# Minibinder design review: chemotaxis phosphatase CheX-like protein

The target was a chemotaxis phosphatase CheX-like domain-containing protein from Betaproteobacteria.

Target sequence: MDEEQLRIFVGLVQFYFEHEGGEAAAVGSPFLGEPDALPVMDYTGVIGISGSRRGCVYVTSSRKLLQALLEFMGETDFSEANYADLAGEIANTISGNARQHFGHEFMISVPVIVHGHSTDIRMPNQVKAYVIPLHWRKFEAALVVSLE

Starting binder sequence: GTKIKVYVDGRNNVVVEIVDENGKEYNWITRVDKNEGDQELFFEIIAPGFDKEVQKRLKKKLDKIYEEIRKQ

The two are predicted to dock like this:
Amino acid sequence: MDEEQLRIFVGLVQFYFEHEGGEAAAVGSPFLGEPDALPVMDYTGVIGISGSRRGCVYVTSSRKLLQALLEFMGETDFSEANYADLAGEIANTISGNARQHFGHEFMISVPVIVHGHSTDIRMPNQVKAYVIPLHWRKFEAALVVSLE
Amino acid sequence: GTKIKVYVDGRNNVVVEIVDENGKEYNWITRVDKNEGDQELFFEIIAPGFDKEVQKRLKKKLDKIYEEIRKQ
């Protein structure tokens, strides 16, 4: 994955939060993540990529971010299941919008949602993954992208 | 040893629950569908966190539940 493609994903996450959350996310400097140091927060939505590209995109988020986003959307269901669903939907929306830049052969999977008994969630090791740190309002999340 | 549970829940999800040797609990969820690519992805996300013996057991359990899903 090159810098131009990385800039696409930065723009897509900023756009997502501006349109769905009413204000753009603050995006930190992207960096190349080590397999054992990829961020994993309270909820993670994972999208597999195939077709013209092969790889994985995931969004990992604090519970507080997801709660605030649901509140902004006017939702009243604040269950763990709904936080998980939202994490999957964020990743799905960002990846789906990426198709406009990568073309119709950019295939996305159904989301895989990860949440554990606690904040200690095991994620698959991913070599050559870029980490895009972000904050929406005061809440923390990250986008992780690994594309060949 | 490591305990692996794979099942379809009441919300139409395939759920994988793993309890490792230290008692740590892990949970993965994906929507039921018949797509083989989605099945492969689900396995590929979970498997690298565990040794080859656990990976074999997980693969067997996932293959079995997706076989049942495809019959429906």

All structures and binding effects described here were predicted by computation, and none was measured in an experiment.

## 1. Leu41Asp

Leu41Asp, in the binder's first helix, left predicted binding about the same, so the starting design remained the incumbent. The leucine had rested against target Gly48, in a strand, whereas the aspartate lay against target Ser109, in a loop. Replacing a well-buried leucine with a charged residue is usually costly, so the tolerance suggested that this one contributed little.

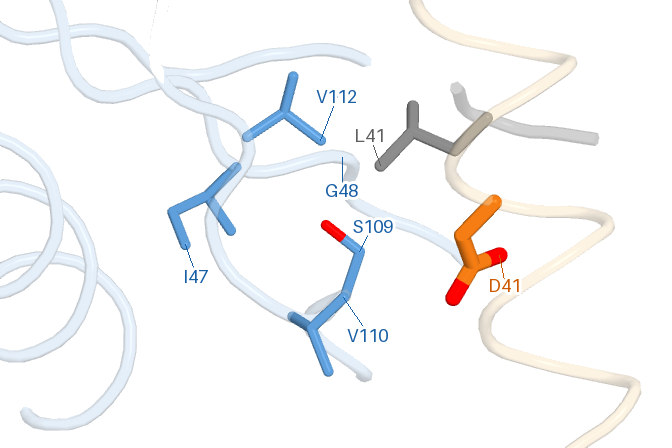
Leu41Asp, with the old side chain in gray, the new one in orange, and target Ile47, Gly48, Ser109, Val110 and Val112 in blue. These views use one predicted model apiece and draw its polar contacts as dashes; only those that persist from model to model count as bonds in the text.

## 2. Glu44Asn

The predicted effect of Glu44Asn, one turn along the same helix, was neutral, and the change was not kept. The glutamate had formed a salt bridge with target Arg54, while the shorter, uncharged asparagine found no lasting partner. Elsewhere, binder Asp38 gained contact with target Ser109. The bridge appeared dispensable, as ion pairs often are when water competes for both charges.

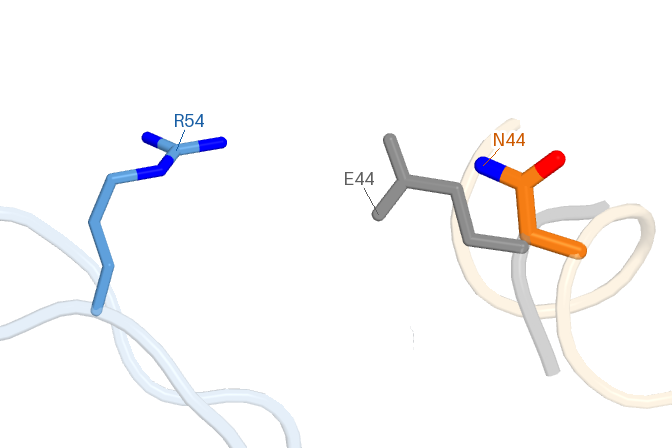
Binder change Glu44Asn, shown with target Arg54.

## 3. Ile45Met

With Ile45Met, also in the first helix, the modelled interaction was essentially unchanged, and the incumbent stayed. Methionine touched the same target strand residues as isoleucine, Val46 and Val112. This nonpolar patch seemed to accept either a branched or a flexible hydrophobic side chain.

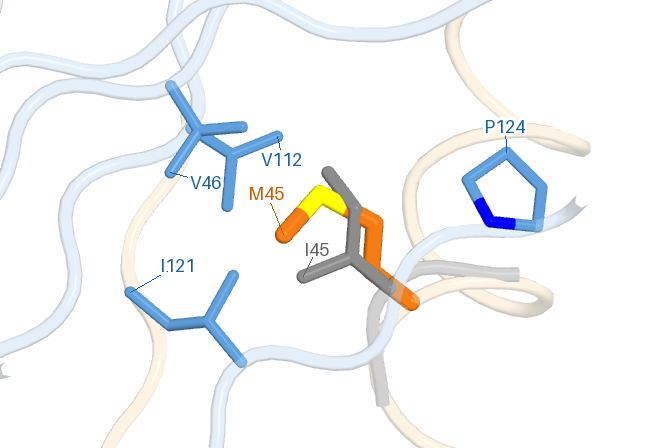
Ile45Met alongside target Val46, Val112, Ile121 and Pro124.

## 4. Phe42Asp

The Phe42Asp variant was a poorer predicted binder than the incumbent and was set aside. The phenylalanine ring had extended from the binder helix onto target Val112. With aspartate there, the binder could not be placed reliably, so its new contacts were unknown. The likely cost was the exchange of hydrophobic packing for a carboxylate that a valine side chain cannot stabilize.

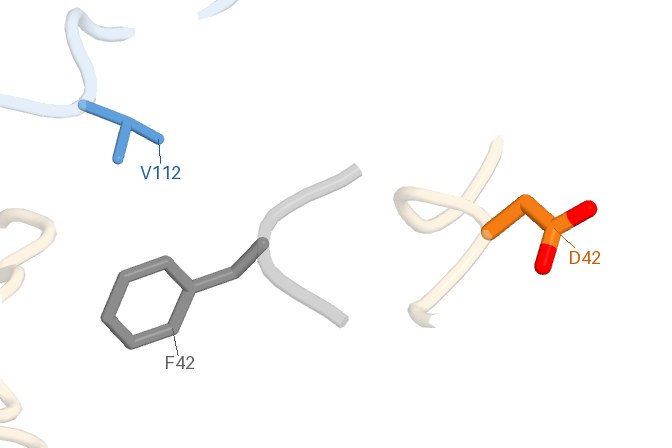
Phe42Asp near target Val112, with the variant superimposed on the earlier design's pose.

## 5. Ile45Lys

Ile45Lys was predicted to weaken binding greatly, and isoleucine was retained. The incumbent had used this helix position to cover target Val46 and Val112, while the lysine variant had no dependable binding geometry. Because the similarly long and flexible methionine had been tolerated, the probable problem was a positive charge against a nonpolar surface.

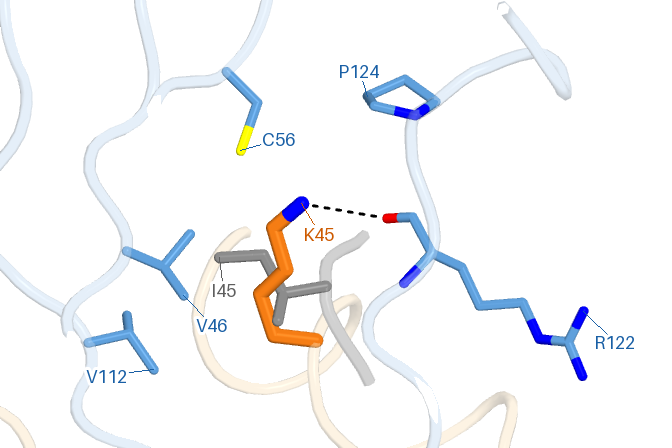
Ile45Lys with target Val46, Cys56, Val112, Arg122 and Pro124.

## 6. Arg11Pro, Glu25Leu and Thr30Tyr

Together, Arg11Pro, Glu25Leu and Thr30Tyr gave a much poorer predicted binder, and none was carried forward. In the incumbent, loop residue Arg11 had touched target Ala81 and paired with target Asp85. In the binder's third strand, Glu25 had no consistent partner, while Thr30 hydrogen-bonded to the backbone of target Pro111 and leaned on target Val112.

The variant's placement was too uncertain to interpret. Proline could not have kept the salt bridge, and tyrosine may have been too large for the threonine's site, but the loss could not be assigned to any one change.

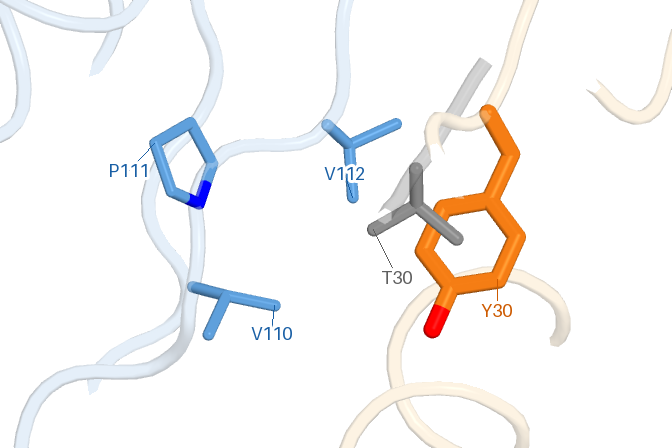
Thr30Tyr beside target Val110, Pro111 and Val112.

## 7. Thr30Met

On its own, Thr30Met had a negative predicted effect, leaving the incumbent in place. No trustworthy complex emerged, but methionine lacks the hydroxyl with which threonine had bonded to the backbone of target Pro111. A small side chain able to make that bond while touching target Val112 probably suited this strand position, a reading also consistent with the tyrosine-containing variant.

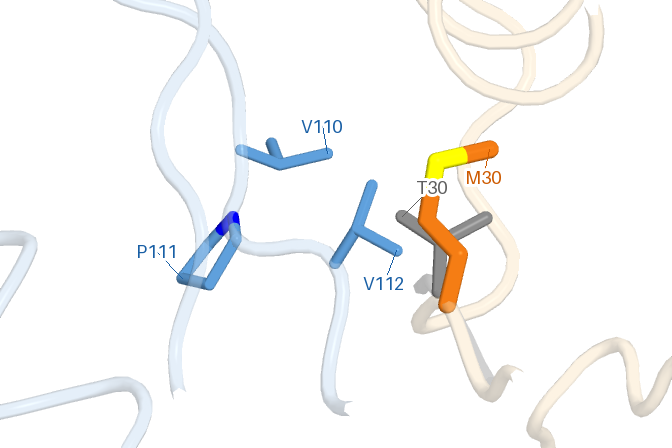
Thr30Met and the target segment Val110, Pro111 and Val112.

## 8. Leu41Phe

The Leu41Phe variant was predicted to bind far more tightly and became the incumbent. Where leucine had reached only target Gly48, phenylalanine spread across target Val46, Ile47, Gly48, Ser109 and Val112. Binder Asp38 also gained a hydrogen bond to the backbone of target Val110, and binder Asn27 came to rest against target His115.

A glycine in a strand leaves room above the backbone that a flat aromatic ring can cover. Leucine had probably filled this space poorly, which would also explain why exchanging it for aspartate had mattered so little.

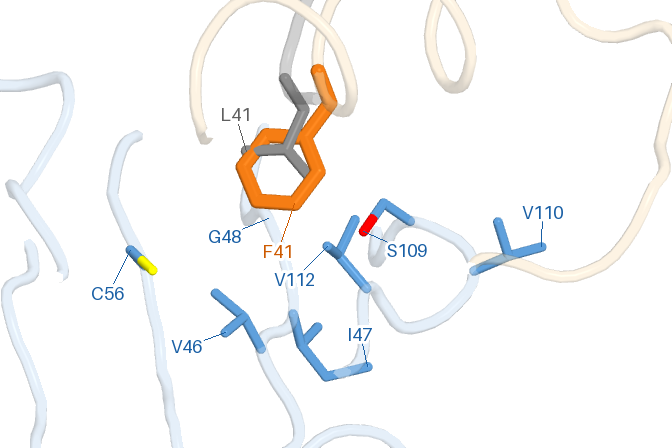
Leu41Phe among target Val46, Ile47, Gly48, Cys56, Ser109, Val110 and Val112.

## 9. Tyr26Glu

The modelled interaction became much weaker with Tyr26Glu, in the binder's third strand, and the change was dropped. In the new incumbent, the tyrosine had lain against Thr119 in a target loop. The glutamate variant settled into no convincing arrangement. Losing the ring may have removed useful packing, and a negative charge may have been unwelcome near target Asp120.

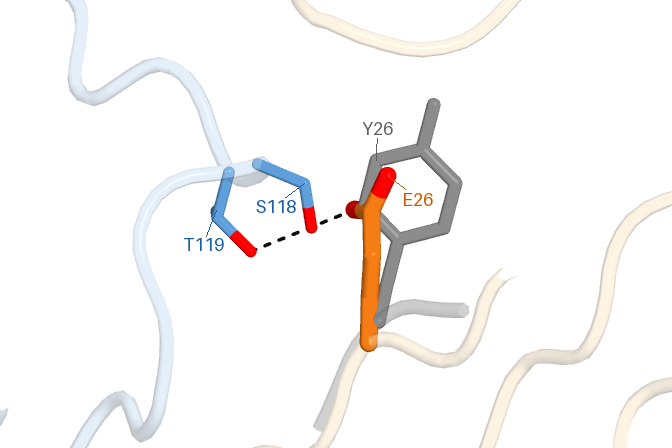
Tyr26Glu next to target Ser118 and Thr119.

## 10. Asp38Met

Asp38Met, in the first helix, had a strongly negative predicted effect and was not adopted. Aspartate had contacted target Ser109 and Val110 and hydrogen-bonded to the latter's backbone. Methionine kept only the packing against Val110.

Farther away, binder Tyr26 shifted from target Thr119 to Ser118, binder Lys24 lost its bond to the backbone of that serine, and binder Arg31 lost a salt bridge with target Asp85. The short carboxylate may therefore have helped to position the binder as a whole.

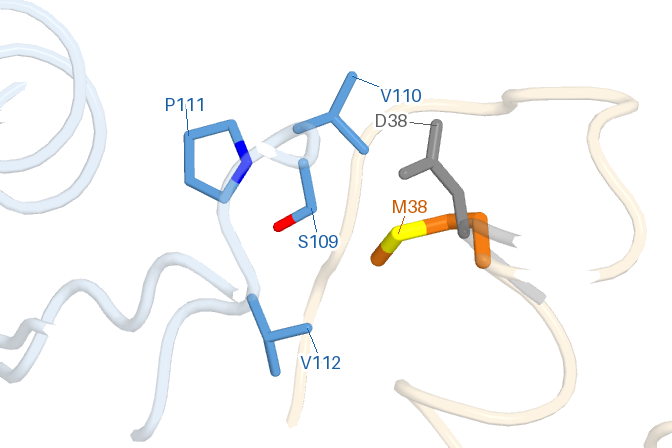
Asp38Met with target Ser109, Val110, Pro111 and Val112.

## 11. Tyr26His

Tyr26His was predicted to strengthen binding, and it joined Phe41 in the incumbent. Tyrosine had simply pressed against target Thr119, whereas histidine formed a hydrogen bond with it. The gain came even though binder Lys24 lost its packing and hydrogen bond with target Ser118. Given the glutamate result, polarity alone seemed insufficient, and a compact, largely neutral ring able to hydrogen-bond appeared to suit this loop.

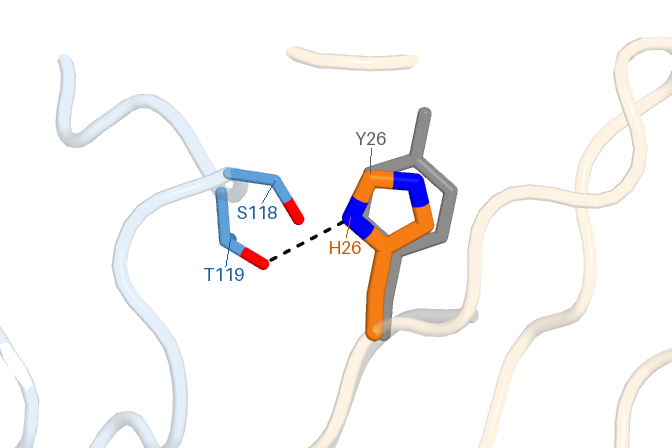
Tyr26His shown with target Ser118 and Thr119.

## 12. Ile29Val

Ile29Val, in the third strand, made no appreciable difference to predicted binding, so the incumbent stood. The main-chain hydrogen bond with target Ile113 survived, and valine added contact with target His115. Binder Lys24 regained contact with target Ser118, while binder Arg31 lost its bridge to target Asp85. Both isoleucine and valine are beta-branched and favor strands, which probably preserved the backbone pairing.

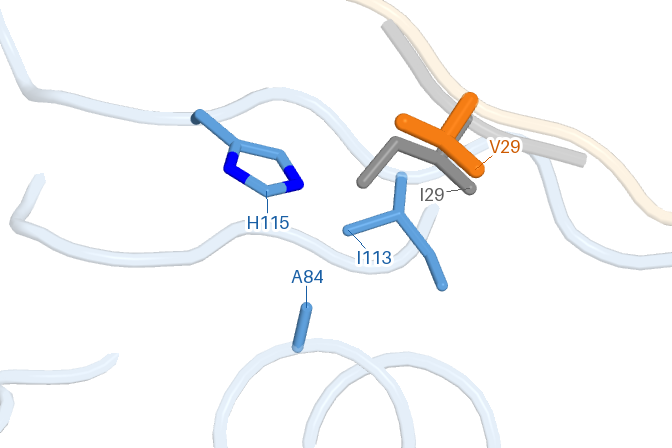
Ile29Val near target Ala84, Ile113 and His115.

## 13. Asn27Gly, Ile29Val and Asp38His

The variant combining Asn27Gly, Ile29Val and Asp38His was predicted to bind far more weakly and was discarded. Binder positions 27 and 29 kept their backbone pairing with target His115 and Ile113. His38, however, gave up aspartate's hold on target Val110, instead touching target Gly48 and Ser109 and hydrogen-bonding to target Ser50. Binder Phe41 lost contact with target Val46, and binder Arg31 parted from target Asp85.

Since Ile29Val alone had been neutral, suspicion fell on the other changes. Glycine may have loosened the strand and histidine may have displaced the helix, but their effects were not separated.

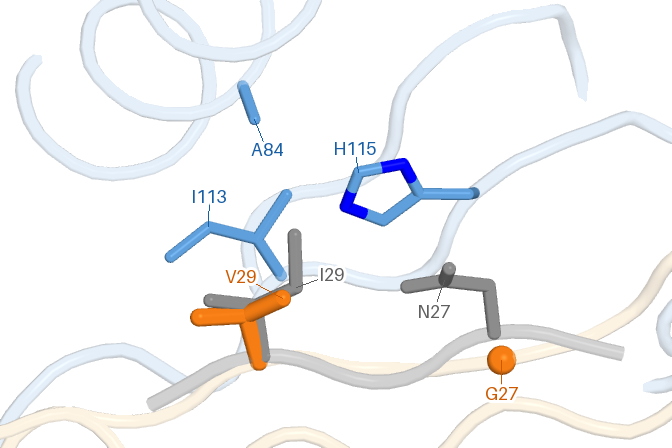
Ile29Val and Asn27Gly with target Ala84, Ile113 and His115.

## 14. Phe41Val

Phe41Val made the modelled interaction much weaker, so phenylalanine stayed. The incumbent's ring had covered target Val46, Ile47, Gly48 and Val112, while valine reached only target Ser109. New contacts from binder Lys24 and Glu25 to target Ser118, and from binder Ile45 to target Val112, did not compensate. As with leucine, hydrophobic character seemed inadequate without the ring's reach and flat face.

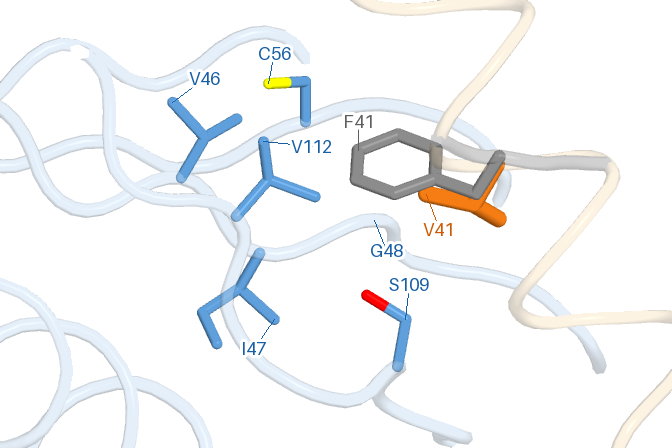
Phe41Val among target Val46, Ile47, Gly48, Cys56, Ser109 and Val112.

## 15. Arg11Leu, Asp38Leu and Phe41Thr

Arg11Leu, Asp38Leu and Phe41Thr, made together, produced a far poorer predicted binder, and the incumbent was retained. The variant could not be positioned with any certainty. It lacked the charge that had paired with target Asp85, the carboxylate that had bonded to target Val110, and the ring over target Gly48. Earlier single changes made binder positions 38 and 41 plausible causes, while the share of position 11 remained unknown.

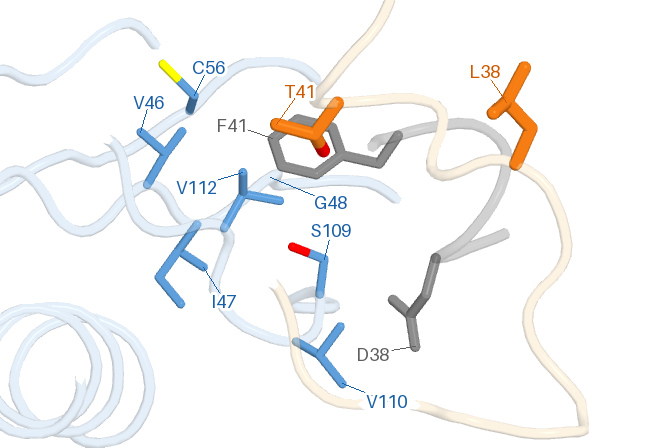
Phe41Thr and Asp38Leu with target residues including Val46, Gly48, Ser109, Val110 and Val112.

## 16. Glu25Leu

Glu25Leu, in the third strand, was predicted to weaken binding sharply and was not kept. Glutamate had only grazed target Ser118 and Thr119, and leucine just brushed the serine, so the local contacts did not explain the size of the loss.

Elsewhere, binder Arg31 lost its bridge to target Asp85, and binder Asp38 and Phe41 lost packing against target Val110 and Val46, respectively. Binder His26 gained contacts with target Ser118, and binder Ile29 with target Ile113. The binder may have shifted on the target, though the cause was unclear.

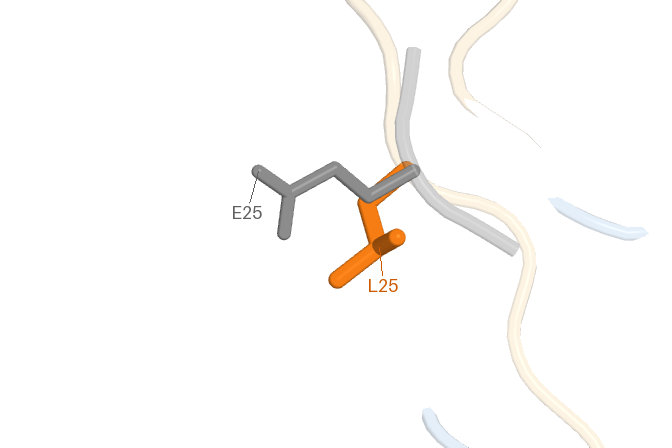
Glu25Leu, with no target residue near enough to be drawn.

## 17. Arg31Pro

Predicted binding held roughly level with Arg31Pro, late in the third strand, and the incumbent was unchanged. Arginine's salt bridge with target Asp85 gave way to a glancing contact between proline and target Pro111. Binder Trp28 also lost contact with target Val112, and binder Asp38 lost its hydrogen bond to target Val110.

The Arg31 bridge thus appeared expendable, making it an unlikely explanation for earlier losses. The result also suggested that the value of Asp38 went beyond its hydrogen bond.

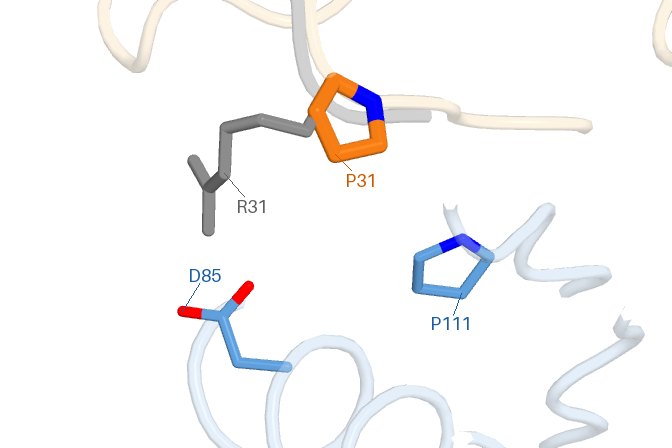
Arg31Pro shown with target Asp85 and Pro111.

## 18. Asn27Lys, Arg31Pro and Gly49Asn

The combination of Asn27Lys, Arg31Pro and Gly49Asn gave a better predicted binder, which became the incumbent. In the binder strand, Lys27 preserved the main-chain bond with target His115, and Pro31, replacing the arginine that had bridged to target Asp85, nestled against target Val110 and Pro111. In the helix, Asn49 hydrogen-bonded to the backbone of target Asp120, where glycine had made no persistent contact. Binder Ile45 gained packing against target Val112 as binder Trp28 lost it.

The added hydrogen bond was a plausible contributor, as was the closer fit of a proline that had been neutral alone. Neither Lys27 nor Asn49 was tested separately, so the credit belonged to the combination.

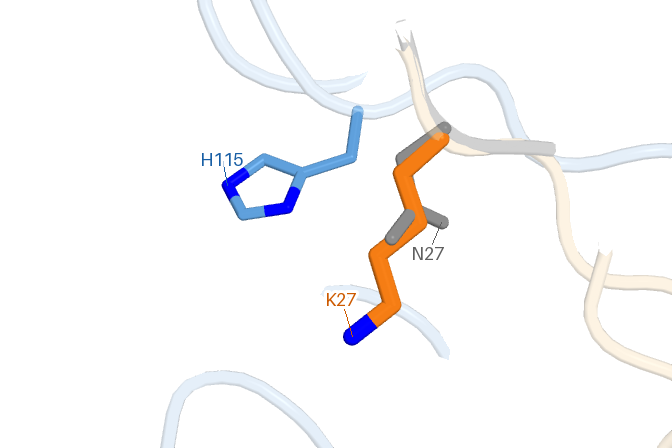
Asn27Lys beside target His115.

## The final design

The best design overall was variant 18, which carried Tyr26His, Asn27Lys, Arg31Pro, Leu41Phe and Gly49Asn. It was predicted to bind far more tightly than the starting design, and its interface was modelled with confidence.

Final binder sequence: GTKIKVYVDGRNNVVVEIVDENGKEHKWITPVDKNEGDQEFFFEIIAPNFDKEVQKRLKKKLDKIYEEIRKQ

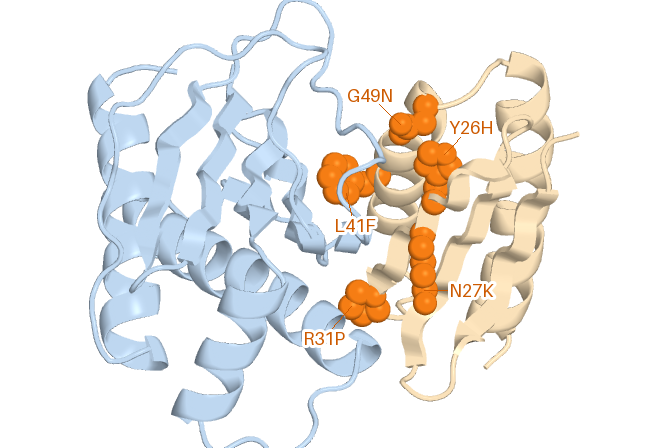
The whole final complex, with the target in pale blue, the binder in pale orange, and the side chains that differ from the start as orange spheres.

## What this target wants from a binder

The predictions favored a helix presenting hydrophobic side chains to the target's strands. The clearest preference was for phenylalanine at binder position 41, covering target Val46, Ile47, Gly48 and Val112. Binder Phe42 and an isoleucine or methionine at 45 completed the patch.

The favored designs also paired a binder strand with the target, joining the backbones of positions 27 and 29 to target His115 and Ile113, with binder Trp28 against target Val114. Facing the target's loops, the predictions preferred compact polar residues: histidine at 26 for target Thr119, threonine at 30 for the backbone of target Pro111, and aspartate at 38 for target Ser109 and Val110. Binder Lys27, Pro31 and Asn49 were favored as a set. Binder Arg11 paired with target Asp77 and Asp85 in the final model, but was never changed alone.

The salt bridges from binder positions 31 and 44 appeared optional. The predictions argued against a smaller side chain at 41, aspartate at 42, lysine at 45, glutamate at 26, bulky replacements at 30 or 38, and leucine at 25, even though that position scarcely reached the target.